The target was a BspA family leucine-rich repeat surface protein from an unclassified Spiroplasma, possibly a single domain of it.

Target sequence: MWQGPSQFNQDLSTWDVSRVTSMLSVFAGATSFNGNISNWDVSNVTDMLSMFNGSLKFDQDLSKWNVSNVRSVGGMFAGASSFNGNISTWDVSNVRSMSGMFTGCFLFNRDLSNWNVSSVEDMVGTFANTLAFNQDLSTWDVSTNVRIMTGMFAGSVLFDQDLSKWDVSNVLDHTHFAVGSAISNSNKLPKFKNFFINNTI

Starting nanobody, numbered sequentially along the chain: QVQLVESGGGLVQPGGSLRLSCVDSRSLSSIFLMNWYRQAPGKERELVAALPPGGITYYADSVKGRFTISRDNAKNTVYLQMRDLKPEDTAVYYCNLFDLYDPGRFPWGQGTQVTVSS

Predicted complex (target, then binder):
């Protein structure tokens, strides 16, 4: 939808997006964008893939967004290095992929402990290079559908939460799950199976 | 198959320069998060530099002003230009690329050794 240069930073607060069903890459590469969209009615949106990919200055409170129909948030905030907006309230129960959702979100550190992630299949790099993130995720149910956790916390230098009680018995690929994190090589790691995948932590 | 190959390491005197290269068999025209990590002897692997898609670069405090991450899409290459090298920069350096549209892939290379003599 938007494919302009990095200078897009208009006040979009009065736009009626209530009929929009896809926000695919809408602000991707909008490096100056920090417009107030906190009151957008996104309740019909099903796809937020890469919506703020590379939106370097974006940092708006999205706690009022109804995302309950969203199925994909892959790369949604990837490279949104200033983002720390409140999304703690989101109903993510229909989300299937969180691949790269917060990759490179250098300031992000919001409480996600109440998120229902049981429908998620893919958590590749979800928190990779989140330099400030250290919220308790021990309550997440990753047992049902998650198959891939490759690099999920790679480079999350401050992440130091205990994930040892996660049921990861269905995870097939956990290569470099937490390399460069505070839990690397610690008893806080999930107890991954290593029987036919040549993976390292 | 995706293969990452780092090169450009070596032995250098303090104050010297090296340019590390990371070649990826995939086209870099896709949206990637590109990283350099290092692992010094006896230390955990640490993030040194990151280049998000369309974004402001990250540098670890220990290398700010001395290291520069960049990309050349025509050559499918990510670079780490290192200047004013110090003995504490001695490590194996790894590149890593994350392709947001290929969720099964988070490849690492085998690394390249940088040794700064004292």
């Amino acid at each position: 939808m938007w494919q302009g240069p990095s200078q897009f930073n208009q006040d979009l607060s009065t736009w009626d997006v209530s009929r929009v069903t896809s926000m695919l890459s809408v602000f991707a590469g909008a490096t100056s964008f920090n417009g107030n969209i906190s009151n957008w009615d996104v309740s019909n949106v099903t796809d937020m893939l890469s919506m703020f990919n590379g939106s370097l200055k974006f940092d708006q409170d999205l706690s009022k967004w109804n995302v309950s129909n969203v199925r994909s948030v892959g790369g949604m905030f990837a490279g949104a290095s200033s983002f720390n907006g409140n999304i703690s309230t989101w109903d993510v129960s229909n989300v299937r992929s969180m691949s790269g959702m917060f990759t490179g979100c250098f300031l992000f550190n919001r409480d996600l402990s109440n998120w229902n992630v049981s429908s998620v299949e893919d958590m590749v790099g979800t928190f990779a290079n989140t330099l400030a993130f250290n919220q308790d995720l021990s309550t997440w149910d990753v047992s049902t559908n998650v198959r891939i956790m490759t690099g999920m916390f790679a480079g999350s230098v401050l992440f130091d939460q205990d994930l040892s009680k996660w049921d990861v018995s269905n995870v097939l690929d956990h290569t470099h799950f937490a390399v460069g994190s505070a839990i690397s090589n610690s008893n806080k790691l999930p107890k991954f199976k290593n029987f036919f995948i040549n993976n390292t932590i | 198959q995706v293969q990452l190959v780092e090169s450009g390491g070596g032995l250098v005197q303090p104050g010297g320069s090296l340019r590390l290269s990371c070649v990826d068999s995939r086209s870099l025209s896709s949206i990637f998060l590109m990283n350099w990590y290092r692992q010094a002897p006896g230390k955990e692997r640490e993030l040194v530099a990151a280049l998000p898609p369309g974004g402001i670069t990250y540098y670890a405090d220990s290398v700010k002003g001395r290291f520069t991450i960049s990309r050349d899409n025509a050559k499918n290459t990510v670079y780490l230009q290192m200047r004013d090298l110090k003995p504490e920069d001695t490590a194996v350096y790894y590149c890593n690329l994350f392709d947001l549209y290929d969720p099964g892939r988070f490849p690492w290379g085998q690394g390249t050794q940088v040794t700064v003599s004292s």

All structures, and every rise or fall in binding, were computed predictions that no measurement confirmed.

The first mutant carried Phe98Tyr in the binder's CDR3 and ranked worse than the starting design, which remained the template. Phe98 had rested against target Gly100, Thr103, Val124 and Gly125, whereas the mutant could not be placed reliably on the target. Tyrosine differs only by a hydroxyl, so the site may have lacked room or a hydrogen-bonding partner for that group.

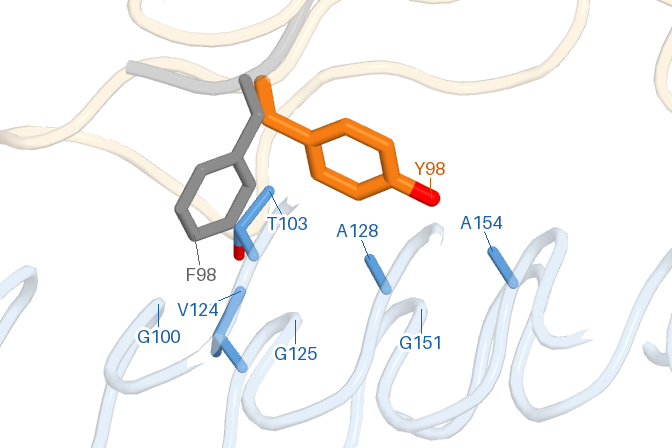
Phe98Tyr near target Gly100, Thr103, Val124 and Gly125, with the old side chain in gray, the new one in orange and target residues in blue. In every panel, a dashed line is a polar contact in that particular model; some don't hold up in repeat predictions, and the text doesn't count them.

With Tyr58His in CDR2, computed binding went down. The tyrosine had lain against target Phe106 and Leu131, a hydrophobic pair that the smaller, more polar histidine probably suited less well. The modelled complex was too uncertain to show what histidine did there.

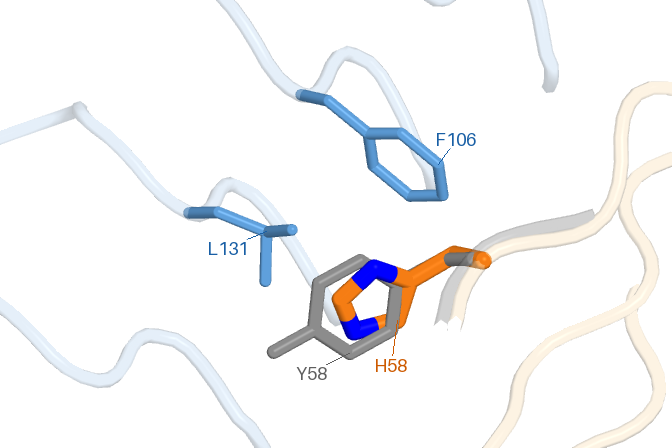
Tyr58His, overlaid on the earlier pose, beside target Phe106 and Leu131.

Leu33Ile in CDR1 ranked far better and became the template. Both isomers contacted target Thr103 and Asn129. Elsewhere, binder Ile31 left target Asn53, binder Phe98 left target Val124, and binder Tyr101 lost its hydrogen bond to target Ser50. The contacts therefore did not explain the gain, although a β-branched side chain may have steadied the local backbone.

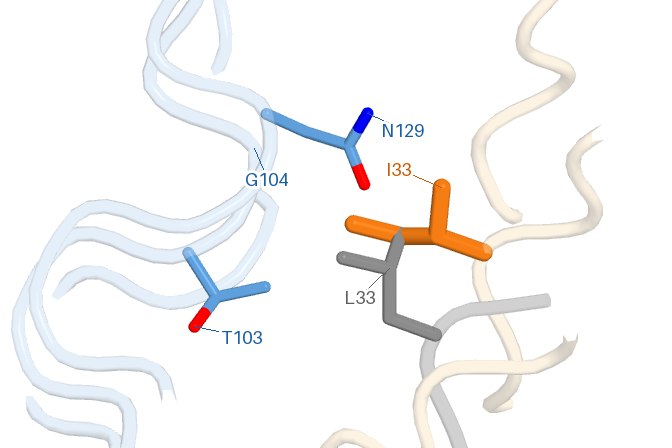
Leu33Ile with target Thr103, Gly104 and Asn129.

The next mutant combined Pro53Gln and Ile56Val in CDR2 with Gly104Arg in CDR3, and computed binding went up. Neither residue at position 53 held a consistent contact, and position 56 stayed at the fringe of target Phe106. Where glycine had only grazed target Val124, Arg104 formed a salt bridge with target Asp122, while binder Leu100 gained contact with target Asn53. The charge pair was a plausible contributor, but this mutant could not separate the three substitutions. All were carried forward.

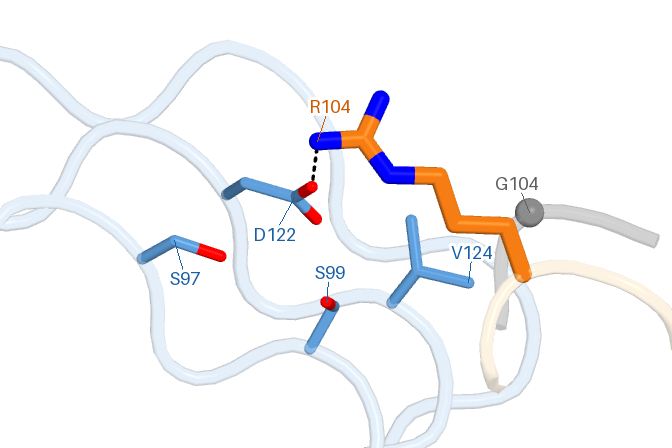
Gly104Arg with target Ser97, Ser99, Asp122 and Val124.

Together, Gly54Lys and Gly55Asn in CDR2 and Tyr101Val in CDR3 were computed to be unfavorable. Both glycines had lightly touched target Ser81, with position 54 also reaching target Leu56, but their replacements found no lasting partner. Position 101 still skimmed target Asn53, which binder Leu100 no longer contacted, and binder Val56 settled against target Phe106. The loop may have needed the flexibility of glycine, though no single substitution could be blamed.

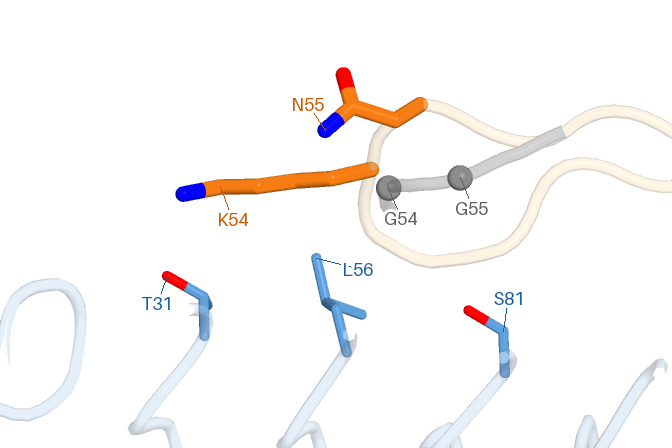
Gly54Lys and Gly55Asn near target Thr31, Leu56 and Ser81.

Asn35Glu in CDR1 ranked far worse. Asn35 had formed a hydrogen bond with target Asn129, and the mutant yielded no dependable binding geometry. Glutamate is longer, carries a negative charge and cannot donate a hydrogen bond from its side chain, so it probably disrupted a close pairing of neutral amides.

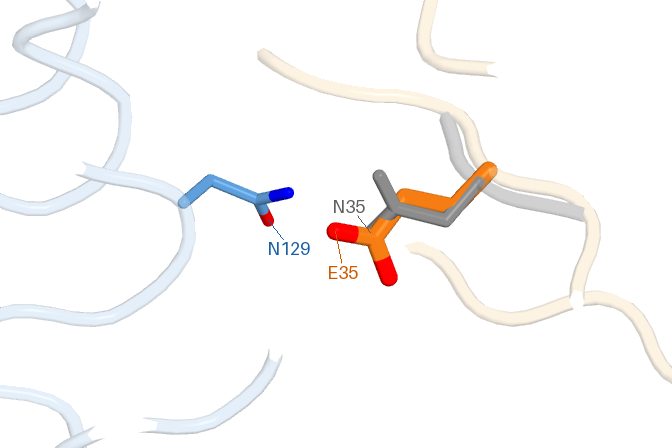
Asn35Glu, overlaid on the earlier pose, beside target Asn129.

Computed binding went down with Ile33Val. In the current template, Ile33 contacted target Gly104 and Asn129. Valine kept only Asn129, although binder Phe106 gained contact with target His176. Since valine is also β-branched and leucine is as large as isoleucine, the position seemed to need isoleucine's particular combination of branching and reach.

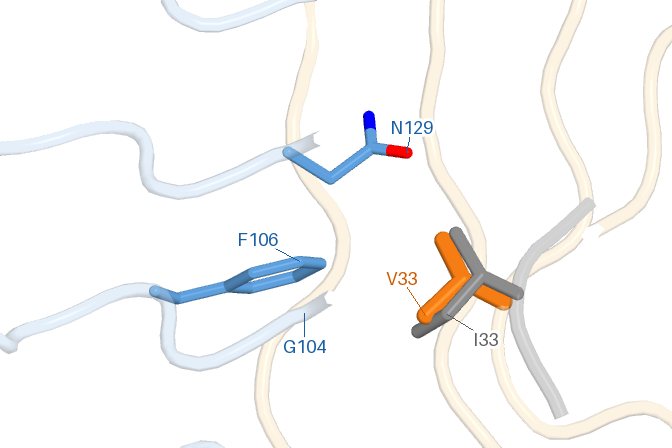
Ile33Val with target Gly104, Phe106 and Asn129.

Gly55Thr in CDR2 was computed to be unfavorable. A faint contact with target Ser81 gave way to an equally faint one with target Leu56. Binder Val56 and Tyr58 gained packing against target Phe106, but binder Ile33, Leu100 and Phe106 parted from target Gly104, Asn53 and Val124, respectively. Such scattered changes suggested that threonine had altered how the whole binder sat.

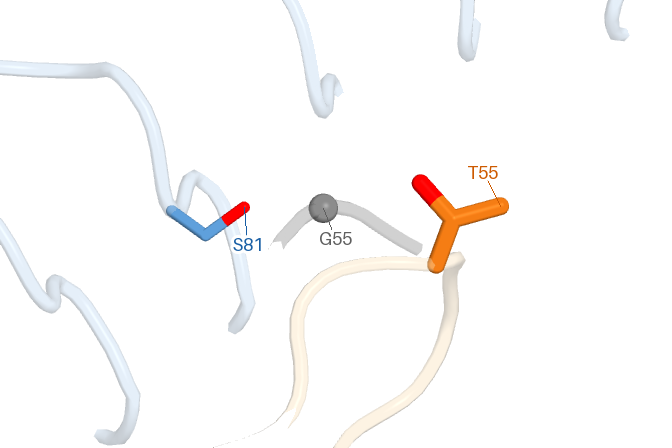
Gly55Thr beside target Ser81.

The charge reversal Arg104Glu ranked worse than the template. The salt bridge to target Asp122 disappeared, and the glutamate lay against target Ile148 instead. Binder Phe106 shifted from target Val124 to Ala154, while binder Tyr58 and Phe98 lost target Val157 and Ala128, respectively. The result was consistent with a preference for positive charge opposite Asp122.

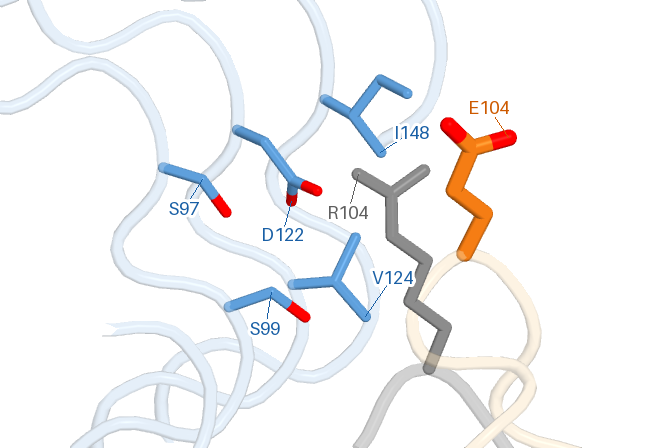
Arg104Glu with target Asp122, Val124 and Ile148.

When Phe98Ser was introduced, computed binding went down sharply. The phenyl ring had covered target Thr103 and Ala128, and with serine in its place the binder had no trustworthy modelled position. Taken with the tyrosine mutant, this suggested that the site called for a side chain that was both bulky and nonpolar.

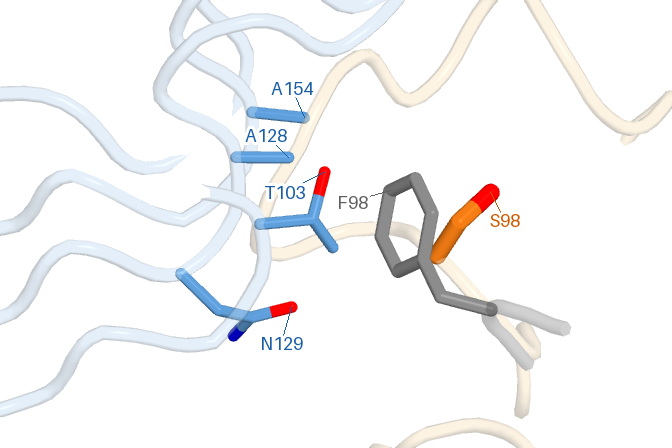
Phe98Ser, overlaid on the earlier pose, with target Thr103, Ala128, Asn129 and Ala154.

Arg104Leu was computed to be unfavorable. Leucine exchanged the salt bridge with target Asp122 for glancing contacts with target Val124, Ile148, Thr150 and Asp173, and binder Ile33, Phe98 and Leu100 each lost some packing. Because a neutral replacement also fell short, the glutamate result probably reflected more than repulsion: the arginine itself appeared to contribute.

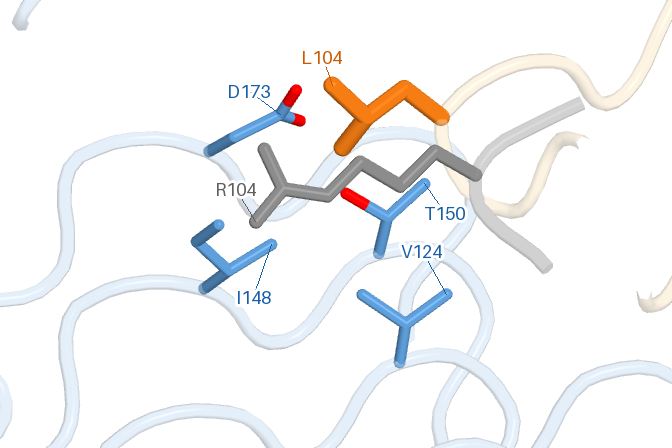
Arg104Leu, with the old binder overlaid on the new pose, near target Val124, Ile148, Thr150 and Asp173.

The mutant bearing Pro52Asp in CDR2 ranked better and replaced the template. Aspartate preserved the proline's contact with target Phe106 and added a hydrogen bond to target Ser81, which a proline side chain cannot make. Nearby, binder Gln53 came to rest on target Leu56, and binder Val56 on target Phe106. Framework Glu44 gained a hydrogen bond to target Ser184, while binder Leu100 lost its packing against target Asn53. An acceptor for the Ser81 hydroxyl may have anchored CDR2 and helped seat its other residues.

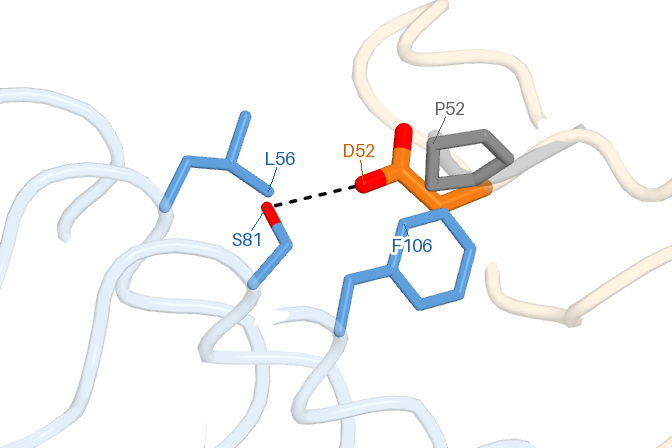
Pro52Asp with target Leu56, Ser81 and Phe106.

Ala50Pro in CDR2, combined with Phe98Ile and Phe106Leu in CDR3, left computed binding essentially unchanged, and the template was retained. Pro50 sat against target Phe106 and Leu131, whereas alanine had hardly reached the surface. Ile98 kept target Thr103 but lost Ala128 and Ala154. Binder Leu106 only brushed target Thr150 and Gly151, where phenylalanine had covered Val124 and Thr150. Among other shifts, binder Pro103 gained target Val124, and binder Tyr58 traded target Val157 for Phe106. Gains and losses may have cancelled.

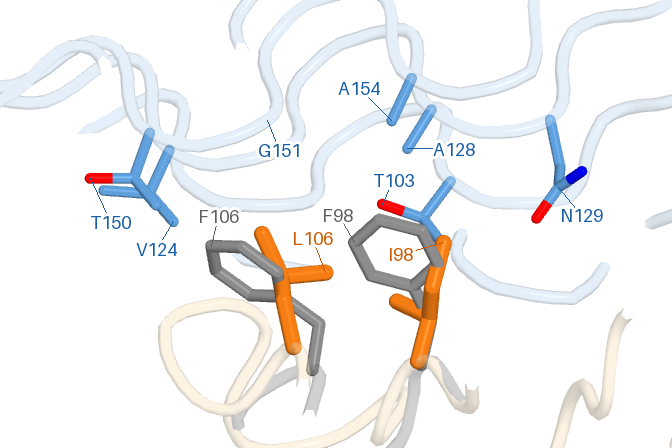
Phe98Ile and Phe106Leu with target Thr103, Val124, Ala128, Thr150 and Ala154.

Gly54Ile was computed to be strongly unfavorable. Isoleucine pressed against target Leu56, which glycine had scarcely touched, but the hydrogen bond between binder Asp52 and target Ser81 was lost. The added hydrophobic contact apparently came at the expense of the loop's fit.

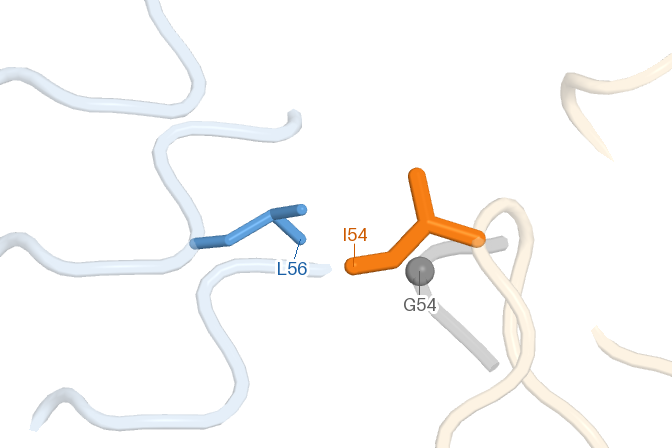
Gly54Ile beside target Leu56.

Val56Leu ranked about level with the template and was not adopted. Both side chains lay against target Phe106, and no other contact changed. The aromatic ring seemed to accept either aliphatic partner, with no benefit from the extra carbon.

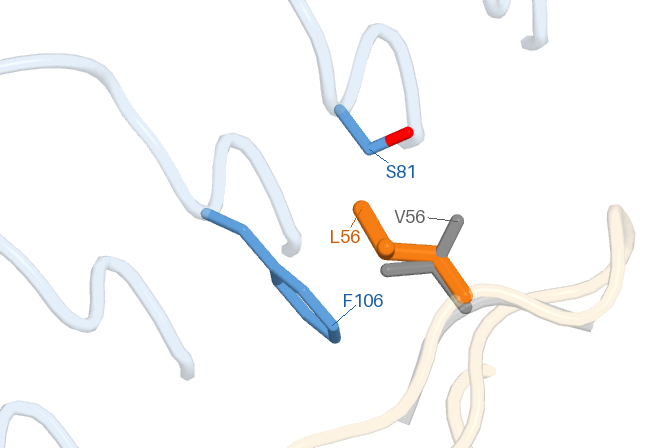
Val56Leu with target Ser81 and Phe106.

Tyr101Asn was computed to be roughly neutral, so tyrosine was kept. Each residue made only marginal contact with target Asn53. That a small amide could replace a large ring suggested that this side chain contributed little to the template's interface.

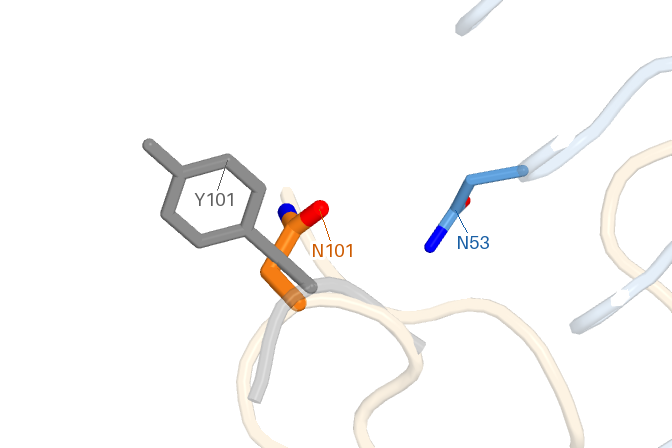
Tyr101Asn beside target Asn53.

With Gly54Arg, computed binding went down steeply. Arginine made fuller contact with target Leu56 than glycine had, but binder Glu44 lost its hydrogen bond to target Ser184, and binder Phe98 and Leu100 lost target Ala154 and Gly79, respectively. Charged and hydrophobic replacements had both fared poorly, which pointed to limited room or to a backbone conformation best suited to glycine.

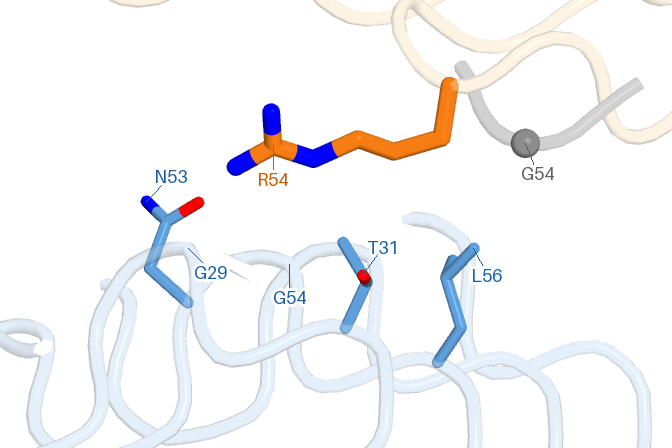
Gly54Arg near target Thr31, Asn53, Gly54 and Leu56.

A mutant joining Val56Pro and Tyr58Thr in CDR2 with Leu100Met in CDR3 ranked far worse. In the template, Val56 contacted target Phe106, Tyr58 covered target Leu131 and Val157, and Leu100 lay on target Ala78 and Gly79 while its backbone hydrogen-bonded to target Asn53. No reliable complex emerged for comparison. Proline may have distorted CDR2, and threonine removed an aromatic surface, but the effects of the three substitutions could not be separated.

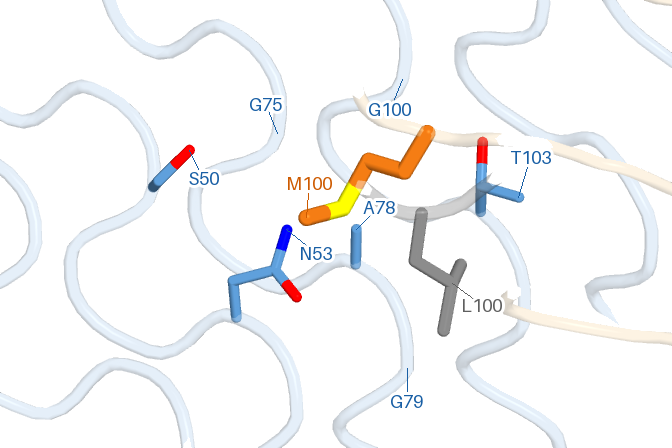
Leu100Met, overlaid on the earlier pose, with target Asn53, Ala78 and Gly79.

The best design overall carried Leu33Ile, Pro52Asp, Pro53Gln, Ile56Val and Gly104Arg. It ranked far better than the starting nanobody, and its interface was predicted with confidence.

Final sequence: QVQLVESGGGLVQPGGSLRLSCVDSRSLSSIFIMNWYRQAPGKERELVAALDQGGVTYYADSVKGRFTISRDNAKNTVYLQMRDLKPEDTAVYYCNLFDLYDPRRFPWGQGTQVTVSS

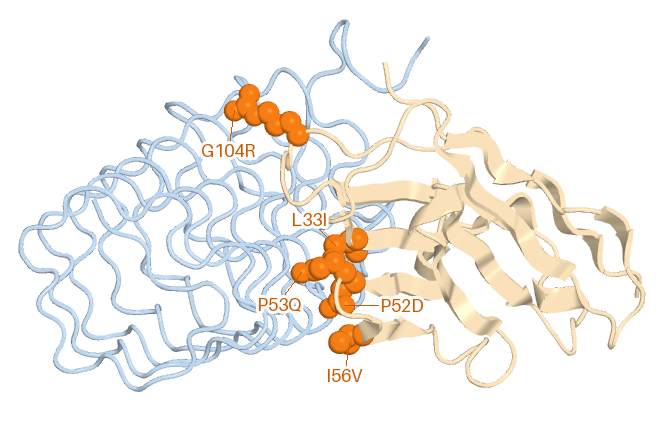
The whole final complex, with the target in pale blue, the binder in pale orange and side chains that differ from the start as orange spheres.

The predictions favored a binder that covered the target's loops with nonpolar side chains and met particular polar groups with matching partners. The preferred packing came from isoleucine at 33 against target Gly104 and Asn129, tyrosine at 58 against target Leu131 and Val157, and a bulky hydrophobic residue at 98 over target Thr103. The preferred polar partners were Asn35 for target Asn129, Asp52 for target Ser81 and Arg104 for target Asp122. Binder Gln53, Leu100, Pro103 and Phe106 extended the modelled interface, as did framework Tyr37, Glu44, Arg45, Leu47 and Trp108, though none was tested alone.

Position 56 accepted valine or leucine, and position 101 tyrosine or asparagine. The predictions disfavored replacing the binder's glycines at 54 and 55, placing a hydroxyl at 98, glutamate at 35 or histidine at 58, using leucine or valine at 33, and removing the positive charge at 104. Extra bulk in the CDR2 turn was computed to be unfavorable even where it added contact with the target.